The target is a HAD family hydrolase from Mycobacteriaceae.

Target sequence: MKTVTIAFDVDGTLRDNTITDAYVANERIRTLLITLAGMKNTRIMVWSGGGEGYARRAADAMGIVKYVDVYADKGYGGYDAEGRPIFHTDLLPDIAFDDIEECELGALNLIVDEKGFTPGYVPPGDRPSRT

Starting antibody Fv, with heavy (HC) and light (LC) chains each numbered sequentially: VH: EVKLEESGGGLVQPGGSMKLSCATSGFDMFIINFDWVRQSPEKGLEWVAEILYSGSSGATYYAESVKGRFTISRDDSKRRVYLQMNTLRAEDTGIYYCTGRLYDRRYLPYWGQGTLVTVSA VL: DVVMTQTPLSLPVSLGNQASISCRSSQSVKLGRSSNLLHWYLQKPGQSPKLLIYKASKRFSGVPDRFSGSGSGTDFTLKISRVEAEDLGVYFCSQSLRRPLTFGSGTKLEIK

Predicted starting complex, target first:
Amino acid sequence: MKTVTIAFDVDGTLRDNTITDAYVANERIRTLLITLAGMKNTRIMVWSGGGEGYARRAADAMGIVKYVDVYADKGYGGYDAEGRPIFHTDLLPDIAFDDIEECELGALNLIVDEKGFTPGYVPPGDRPSRT
Amino acid sequence: EVKLEESGGGLVQPGGSMKLSCATSGFDMFIINFDWVRQSPEKGLEWVAEILYSGSSGATYYAESVKGRFTISRDDSKRRVYLQMNTLRAEDTGIYYCTGRLYDRRYLPYWGQGTLVTVSA
Amino acid sequence: DVVMTQTPLSLPVSLGNQASISCRSSQSVKLGRSSNLLHWYLQKPGQSPKLLIYKASKRFSGVPDRFSGSGSGTDFTLKISRVEAEDLGVYFCSQSLRRPLTFGSGTKLEIK
């Protein structure tokens, strides 16, 4: 039986996209991680360009350590001459949740904003009236 | 709330040296890149230097006009960023801003108030 | 280096009117299919620059919705739908696709 590896980035994905030393969880994505961790044949990975230790520290602050199977370094190396982000990693998750569409580090990449929506999505109840 | 505050500017003669300091607060320093950007009437806004977050190599990058003369550094335990400026020229005159951004963001969301550096004989 | 050219350099405007500022880059600042690494900053008198718009069209936190950005590749526009007194200052575009980061020369928005 093949295990599906599902990776979650930290900053802007599992936590808010602020750069403070307060770890405020993105509750929609945190809940999604917990739900998927309960599924058969899944492996939950949390990773960051900040490294494996930072990824574990963030997961601990958000109370999700018991749901995570793997912590990893994305190996962020800046960007190349064409402006593409450089990642020095041999890991290839089946599904990768991230807030940066240029990453493309999974076989399937799902891009979310800091509230856990597709970027630019406005829930029906929050859509502005014409001004 | 994040804050950046530059200090150490002033008047200096051509060929002199000066060290700028940037006091930071509210950042998780481990995941933050810092840049210096300067502003003058003649050249407008000009990127000067970048130091990568300490969760990486801590690599530094410089504008060609300052390479070999300026050194960016950081001390995360003191929550400070520095710019050592040597062999100063009149063209280095300007307001120097310290900026902070998440390691993988390429725009500059947070700026200090700036410190004036005047290089004049 | 990527050269950023802004027009106009000075834009007198009456309060309540629309303002439109153009930014052109000497090379495409598009990354992949949809990301444009083009950003807009406002510098009010006596202040440091503040981020308004990132990636061509995304408003930074706290930026009023009367500010909008558009464009792709090499041609970008910042619009202010109804100018208020607090919008006065110098607007800069900037690219971050390629090192060194470069800025336009600025557009001064001032009361007519």
């Amino acid at each position: 039986m093949k295990t599906v590896t599902i990776a979650f980035d930290v900053d802007g994905t599992l936590r808010d996209n602020t750069i403070t030393d307060a770890y405020v969880a993105n509750e929609r994505i945190r809940t999604l991680l917990i739900t998927l961790a309960g599924m058969k044949n899944t492996r939950i990975m949390v990773w960051s360009g900040g490294g494996e230790g930072y990824a574990r520290r963030a997961a601990d602050a958000m109370g999700i350590v018991k749901y995570v199977d793997v912590y990893a370094d994305k190996g962020y190396g800046g960007y190349d001459a064409e402006g593409r982000p450089i990642f020095h990693t041999d890991l290839l998750p089946d599904i990768a949740f991230d807030d940066i569409e240029e990453c493309e580090l999974g076989a399937l990449n799902l891009i979310v904003d800091e509230k856990g929506f597709t970027p630019g999505y406005v829930p029906p109840g929050d859509r502005p009236s014409r001004t | 709330e994040v804050k950046l505050e530059e200090s150490g500017g002033g008047l200096v003669q051509p060929g002199g040296s000066m060290k700028l300091s940037c006091a930071t607060s509210g950042f998780d320093m481990f995941i933050i890149n810092f840049d210096w950007v300067r502003q003058s009437p003649e050249k407008g806004l000009e990127w000067v230097a970048e130091i990568l977050y300490s969760g990486s190599s801590g690599a530094t990058y410089y504008a060609e006009s300052v390479k070999g003369r300026f050194t960016i550094s950081r001390d995360d335990s003191k929550r400070r960023v520095y710019l050592q400026m040597n062999t100063l020229r009149a063209e280095d005159t300007g307001i120097y801003y310290c900026t902070g951004r998440l390691y993988d963001r390429r725009y500059l969301p947070y700026w200090g108030q700036g410190t004036l550096v005047t290089v004049s004989a | 280096d990527v050269v950023m050219t802004q027009t106009p350099l000075s834009l007198p405007v009456s309060l309540g009117n629309q303002a439109s500022i153009s930014c052109r880059s000497s090379q495409s600042v598009k990354l992949g299919r949809s990301s444009n690494l083009l950003h807009w900053y406002l510098q009010k008198p006596g202040q440091s620059p503040k981020l308004l718009i990132y990636k061509a069209s995304k408003r930074f936190s706290g930026v009023p919705d009367r500010f909008s950005g558009s464009g792709s590749g090499t041609d970008f526009t910042l619009k202010i739908s109804r100018v208020e007194a607090e919008d006065l200052g110098v607007y800069f575009c900037s690219q971050s696709l390629r090192r060194p980061l470069t800025f336009g020369s600025g557009t001064k928005l001032e009361i007519k």

All structures and binding effects here are computed predictions that only experiments could confirm.

Our first mutant combines HC F27I, HC Y110W and LC R99Y, and is predicted to be tolerated, with no real gain. HC Trp110 rests on target Ile19 as tyrosine did, HC Ile27 only grazes it, and LC position 99 lets go of target Tyr79. The lost packing seems dispensable. The starting design remains the running best.

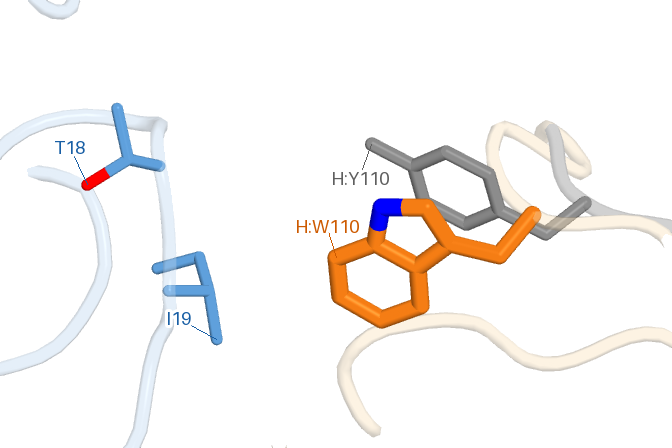
HC Y110W beside target Thr18 and Ile19, with the old side chain gray, the new one orange and target residues blue. Throughout, dashed lines are the polar contacts of just the one model drawn; some don't hold up in repeat predictions, and the text doesn't count them.

Next come HC Y53H, HC R106T and LC S35H, which are predicted to weaken binding greatly. The original residues hydrogen-bond to the target at Gly49, Gly83 and Glu102, respectively. The mutant cannot be placed reliably on the target, so we cannot say which mutation matters.

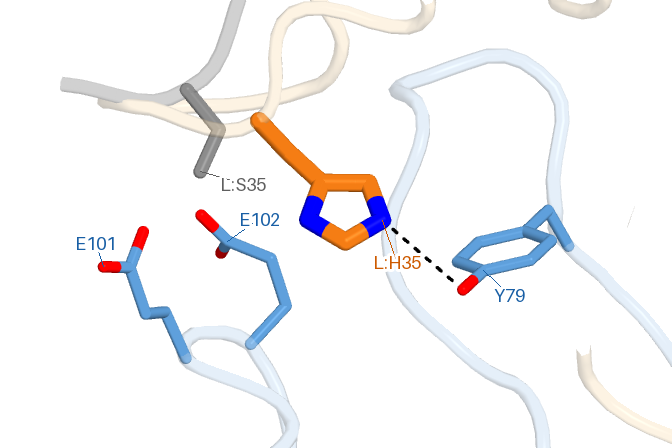
LC S35H with target Tyr79, Glu101 and Glu102.

HC D28E, I32V and Y53T together are expected to enhance affinity. In CDR-H1, Glu28 keeps the hydrogen bond to target Tyr23 and adds a salt bridge to target Arg57, plausibly through its longer reach. HC Val32 still covers target Ile19, while HC Thr53 gives up target Gly49 and Tyr76. All three mutations enter the running best.

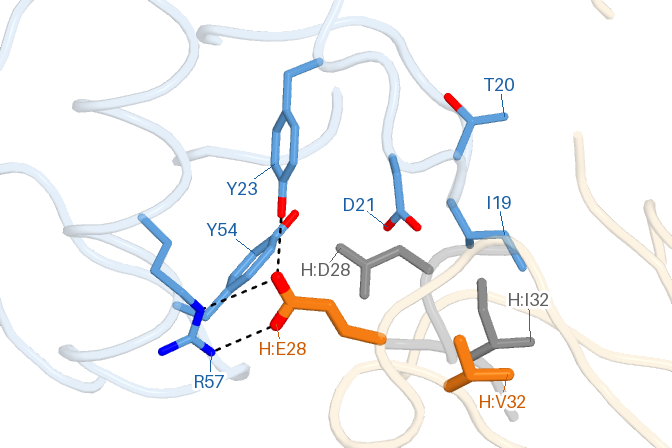
HC D28E and I32V near target Ile19, Tyr23 and Arg57.

On that background, HC L102T, HC Y103F and LC L31A are predicted to be severely damaging. In CDR-H3, Thr102 loses target Ile19, and Phe103 lacks the hydroxyl that bonded to the target's Gly49 backbone. LC Ala31 no longer reaches target Arg84 or Glu102. Any of these losses could contribute.

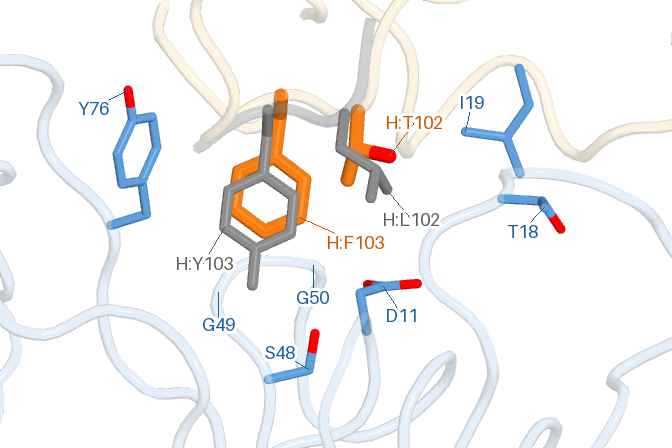
HC Y103F and L102T among target Asp11, Ile19, Gly49 and Tyr76.

The pair HC F27L and G55N is predicted to strengthen binding. HC Leu27 stays against target Ile19. In CDR-H2, where glycine offered almost nothing, Asn55 lies against target Gly50 and hydrogen-bonds to the target's Asp73 and Gly49 backbone. An amide probably suits these polar partners, and we carry both mutations forward.

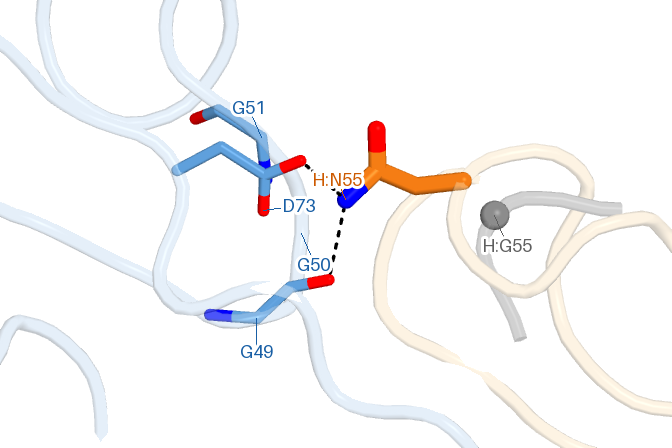
HC G55N beside target Gly49, Gly50 and Asp73.

With HC L27A, F30D and Y103H, the mutant is superior by the score and becomes the running best. HC Asp30 turns simple packing on target Arg57 into a salt bridge. HC His103 hydrogen-bonds to target Asp11 instead of Gly49, and even the small HC Ala27 touches target Ile19. Better charge pairing may explain the gain, though no mutation is tested alone.

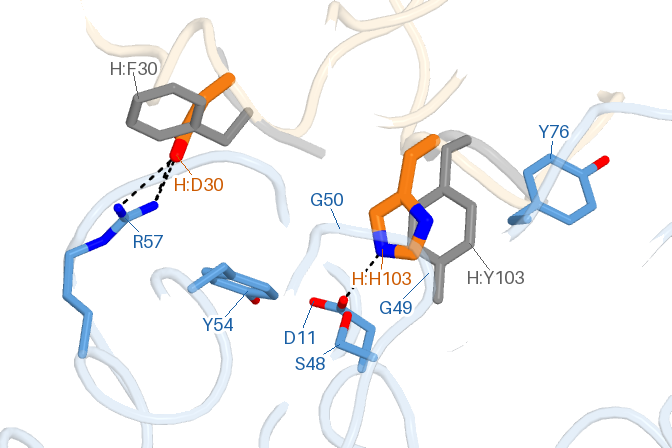
HC Y103H and F30D with target Asp11, Gly49 and Arg57.

Now take HC I31L and D104S, which are predicted to impair binding. HC Leu31 keeps target Tyr54 but loses Ile19. HC Ser104 removes a negative charge near target Asp9, which sounds helpful, yet it scarcely reaches target Tyr76 and Ile100. The combined loss of packing may outweigh any relief from repulsion.

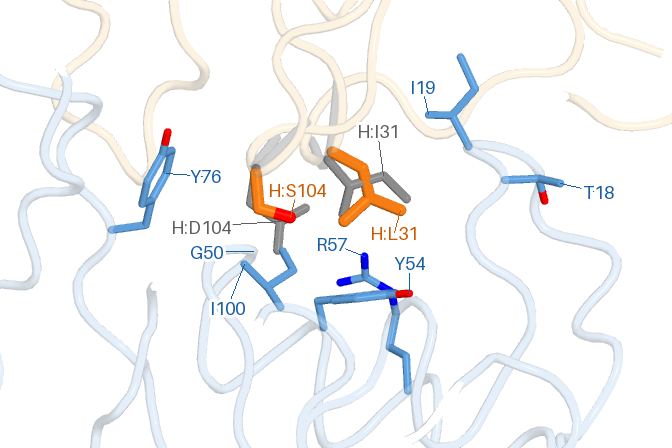
HC I31L and D104S near target Ile19, Tyr54, Tyr76 and Ile100.

Combining HC D104G with LC R33P and R99F is expected to reduce affinity. HC Gly104 trades packing on target Tyr76 and Ile100 for a backbone hydrogen bond to Tyr79, and neither new LC residue holds a contact. Since LC Arg99 was replaceable earlier, suspicion falls on the glycine or the proline, either of which could also alter its loop.

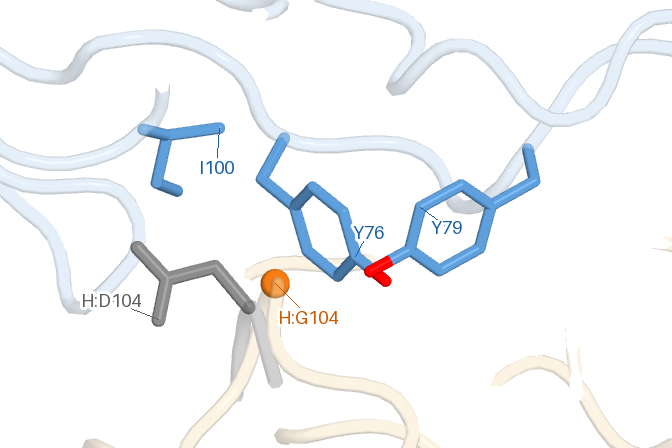
HC D104G beside target Tyr76, Tyr79 and Ile100.

The mutant carrying HC V32M, H103L and R105K is far inferior by the score. HC Met32 still meets target Ile19, and HC Lys105 preserves the salt bridge to target Asp99. HC Leu103, however, cannot hydrogen-bond to target Asp11. Leaving that carboxylate beside a hydrocarbon is one plausible cost.

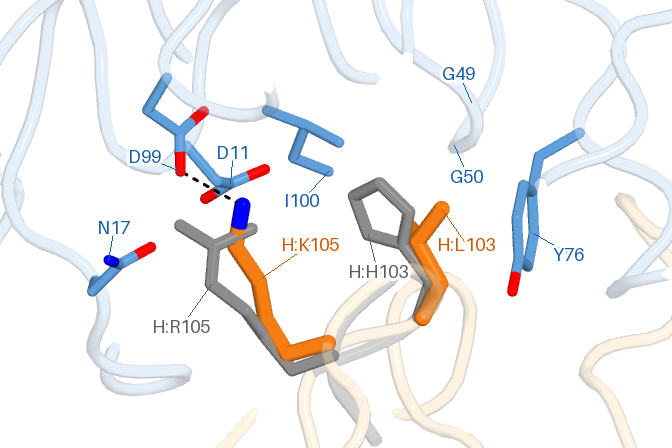
HC H103L and R105K with target Asp11, Gly49 and Asp99.

HC N55T with L102H is predicted to impair binding sharply. The shorter HC Thr55 loses the hydrogen bonds to target Gly49 and Asp73. HC His102 bonds to target Asp11, but HC His103 stops doing so, suggesting that the neighbors compete for one partner.

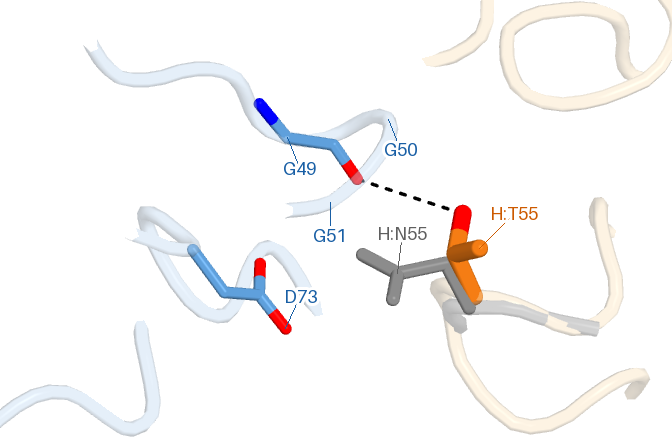
HC N55T near target Gly49, Gly50 and Asp73.

What about HC I31L, HC Y110R and LC S35Y? They are expected to reduce affinity substantially. Both HC positions draw away from target Ile19, while LC Tyr35 shifts from target Glu101 to Glu102, losing a backbone hydrogen bond. Thinner hydrophobic cover around target Ile19 may be part of the reason.

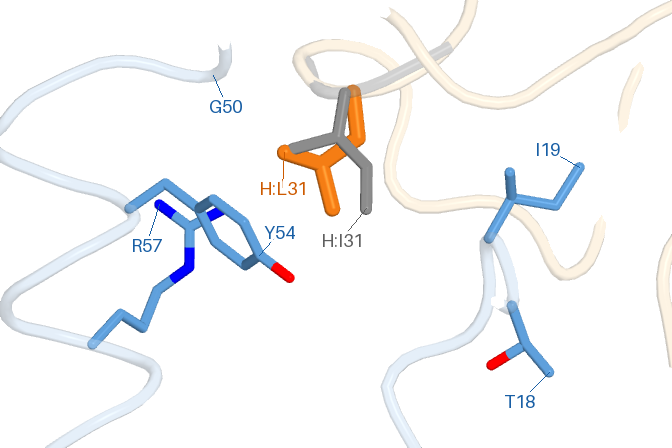
HC I31L with target Ile19 and Tyr54.

HC H103Y, LC L31V and LC S35T are predicted to leave binding about the same. The restored HC Tyr103 hydrogen-bonds to target Asp11, Ser48 and Gly49. In CDR-L1, Thr35 adds a bond to target Glu101, while Val31 keeps target Arg84 but loses Glu102. Extra hydrogen bonds bring no net gain, and the running best stands.

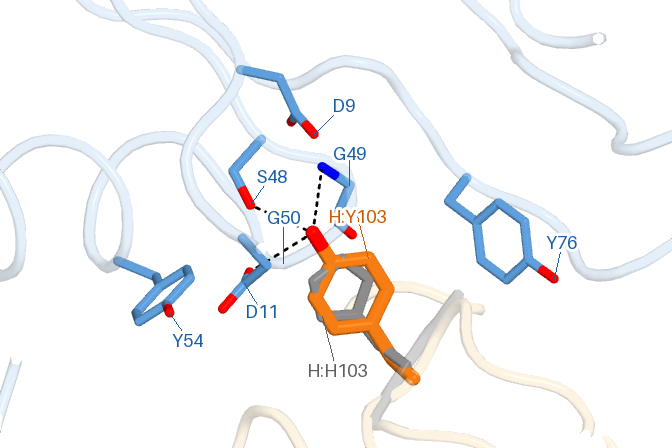
HC H103Y among target Asp11, Ser48, Gly49 and Tyr76.

Pairing HC E28I with LC K55H is predicted to be tolerated, without displacing the running best. HC Ile28 gives up salt bridges to target Arg15 and Arg57, but retains the backbone bond to target Ile19 and the packing on Thr20, Asp21 and Tyr23. LC Lys55 was hardly engaged. Charge at HC position 28 therefore looks optional in this background.

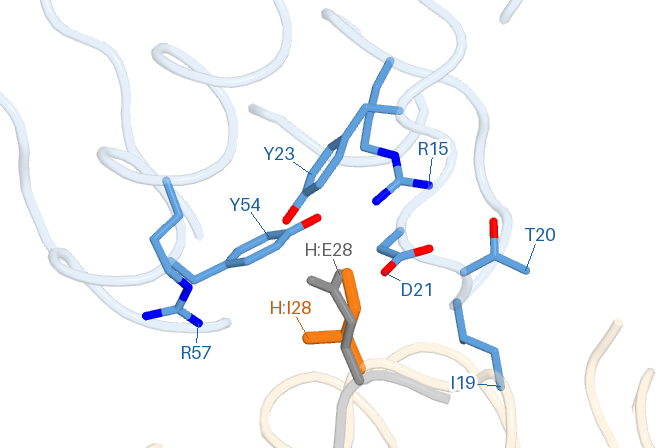
HC E28I near target Arg15, Ile19, Tyr23 and Arg57.

Introducing HC L52R, LC L31G and LC S34I is predicted to be highly damaging. HC Arg52 gains contact with target Tyr76, but LC Gly31 loses target Arg84, and LC Ile34 loses serine's hydrogen bonds to target Glu101. A loosened CDR-L1 could be responsible, although HC His103 also loses its bond to target Asp11.

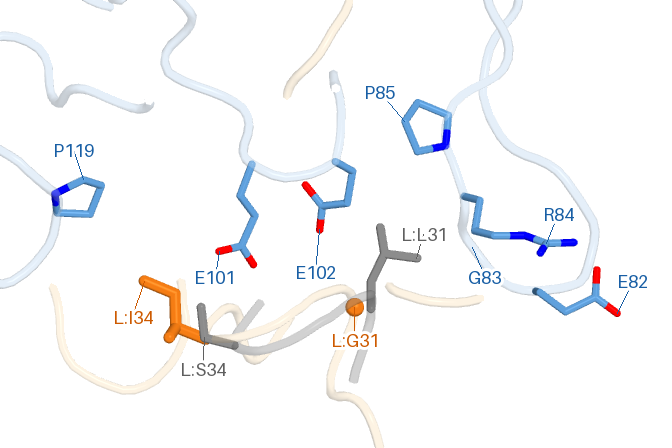
LC L31G and S34I beside target Arg84, Glu101 and Glu102.

HC L102W, LC R99K and LC L101I are predicted to weaken binding markedly. HC Trp102 touches more of the target, adding Arg15 and Thr18, while HC Ile31 loses target Ile19. LC Lys99 drops the bond to the target's Tyr79 backbone, and LC position 101 was already marginal. These contacts do not readily explain so large a fall, though tryptophan may crowd the site.

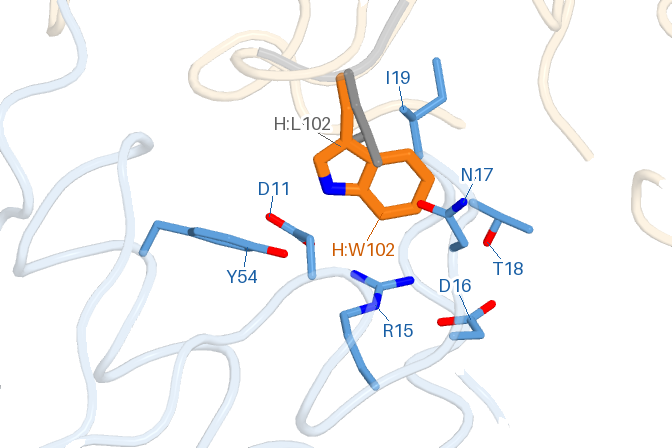
HC L102W with target Asp11, Arg15, Thr18 and Ile19.

The best design overall thus carries HC F27A, D28E, F30D, I32V, Y53T, G55N and Y103H, with LC unchanged. Together these mutations are predicted to improve binding greatly over the start.

Its sequence is: VH: EVKLEESGGGLVQPGGSMKLSCATSGAEMDIVNFDWVRQSPEKGLEWVAEILTSNSSGATYYAESVKGRFTISRDDSKRRVYLQMNTLRAEDTGIYYCTGRLHDRRYLPYWGQGTLVTVSA VL: DVVMTQTPLSLPVSLGNQASISCRSSQSVKLGRSSNLLHWYLQKPGQSPKLLIYKASKRFSGVPDRFSGSGSGTDFTLKISRVEAEDLGVYFCSQSLRRPLTFGSGTKLEIK

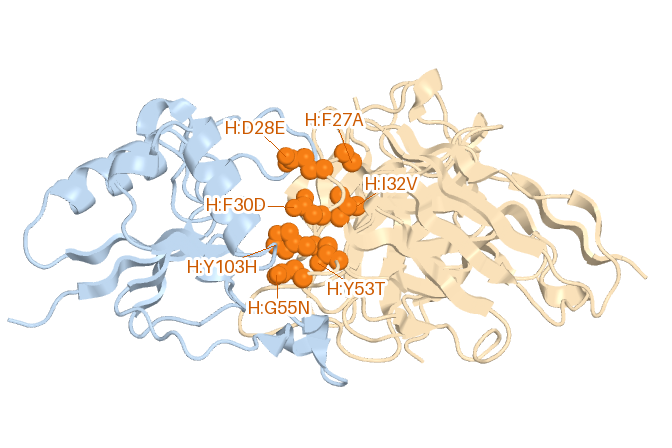
The whole final complex, with the target pale blue, the binder pale orange and side chains that differ from the start as orange spheres.

So what does this target want? The predictions favor hydrophobic cover for its Ile19, supplied by HC Ile31, Val32, Leu102 and an aromatic residue at HC 110, with alanine sufficient at HC 27. They favor HC Asp30 opposite target Arg57, whereas HC 28 seems to need packing and its backbone bond more than charge. Around target Asp11, Gly49 and Asp73, they favor hydrogen bonding from HC Asn55 and from histidine or tyrosine at HC 103.

The favored designs also keep HC Asp104 against target Ile100, HC Arg105 at Asp99 and HC Arg106 at Tyr79. They place leucine or valine at LC 31 against target Arg84, and small hydroxyl side chains at LC 34 and 35 near Glu101.

Because mutations always came in groups, the warnings are inferences. The predictions argue against nonpolar residues at HC 103, polar or bulky replacements for HC Leu102, leucine at HC 31, shortening HC Asn55 or Asp104, trimming LC 31 to alanine or glycine, and large side chains at LC 34 or 35.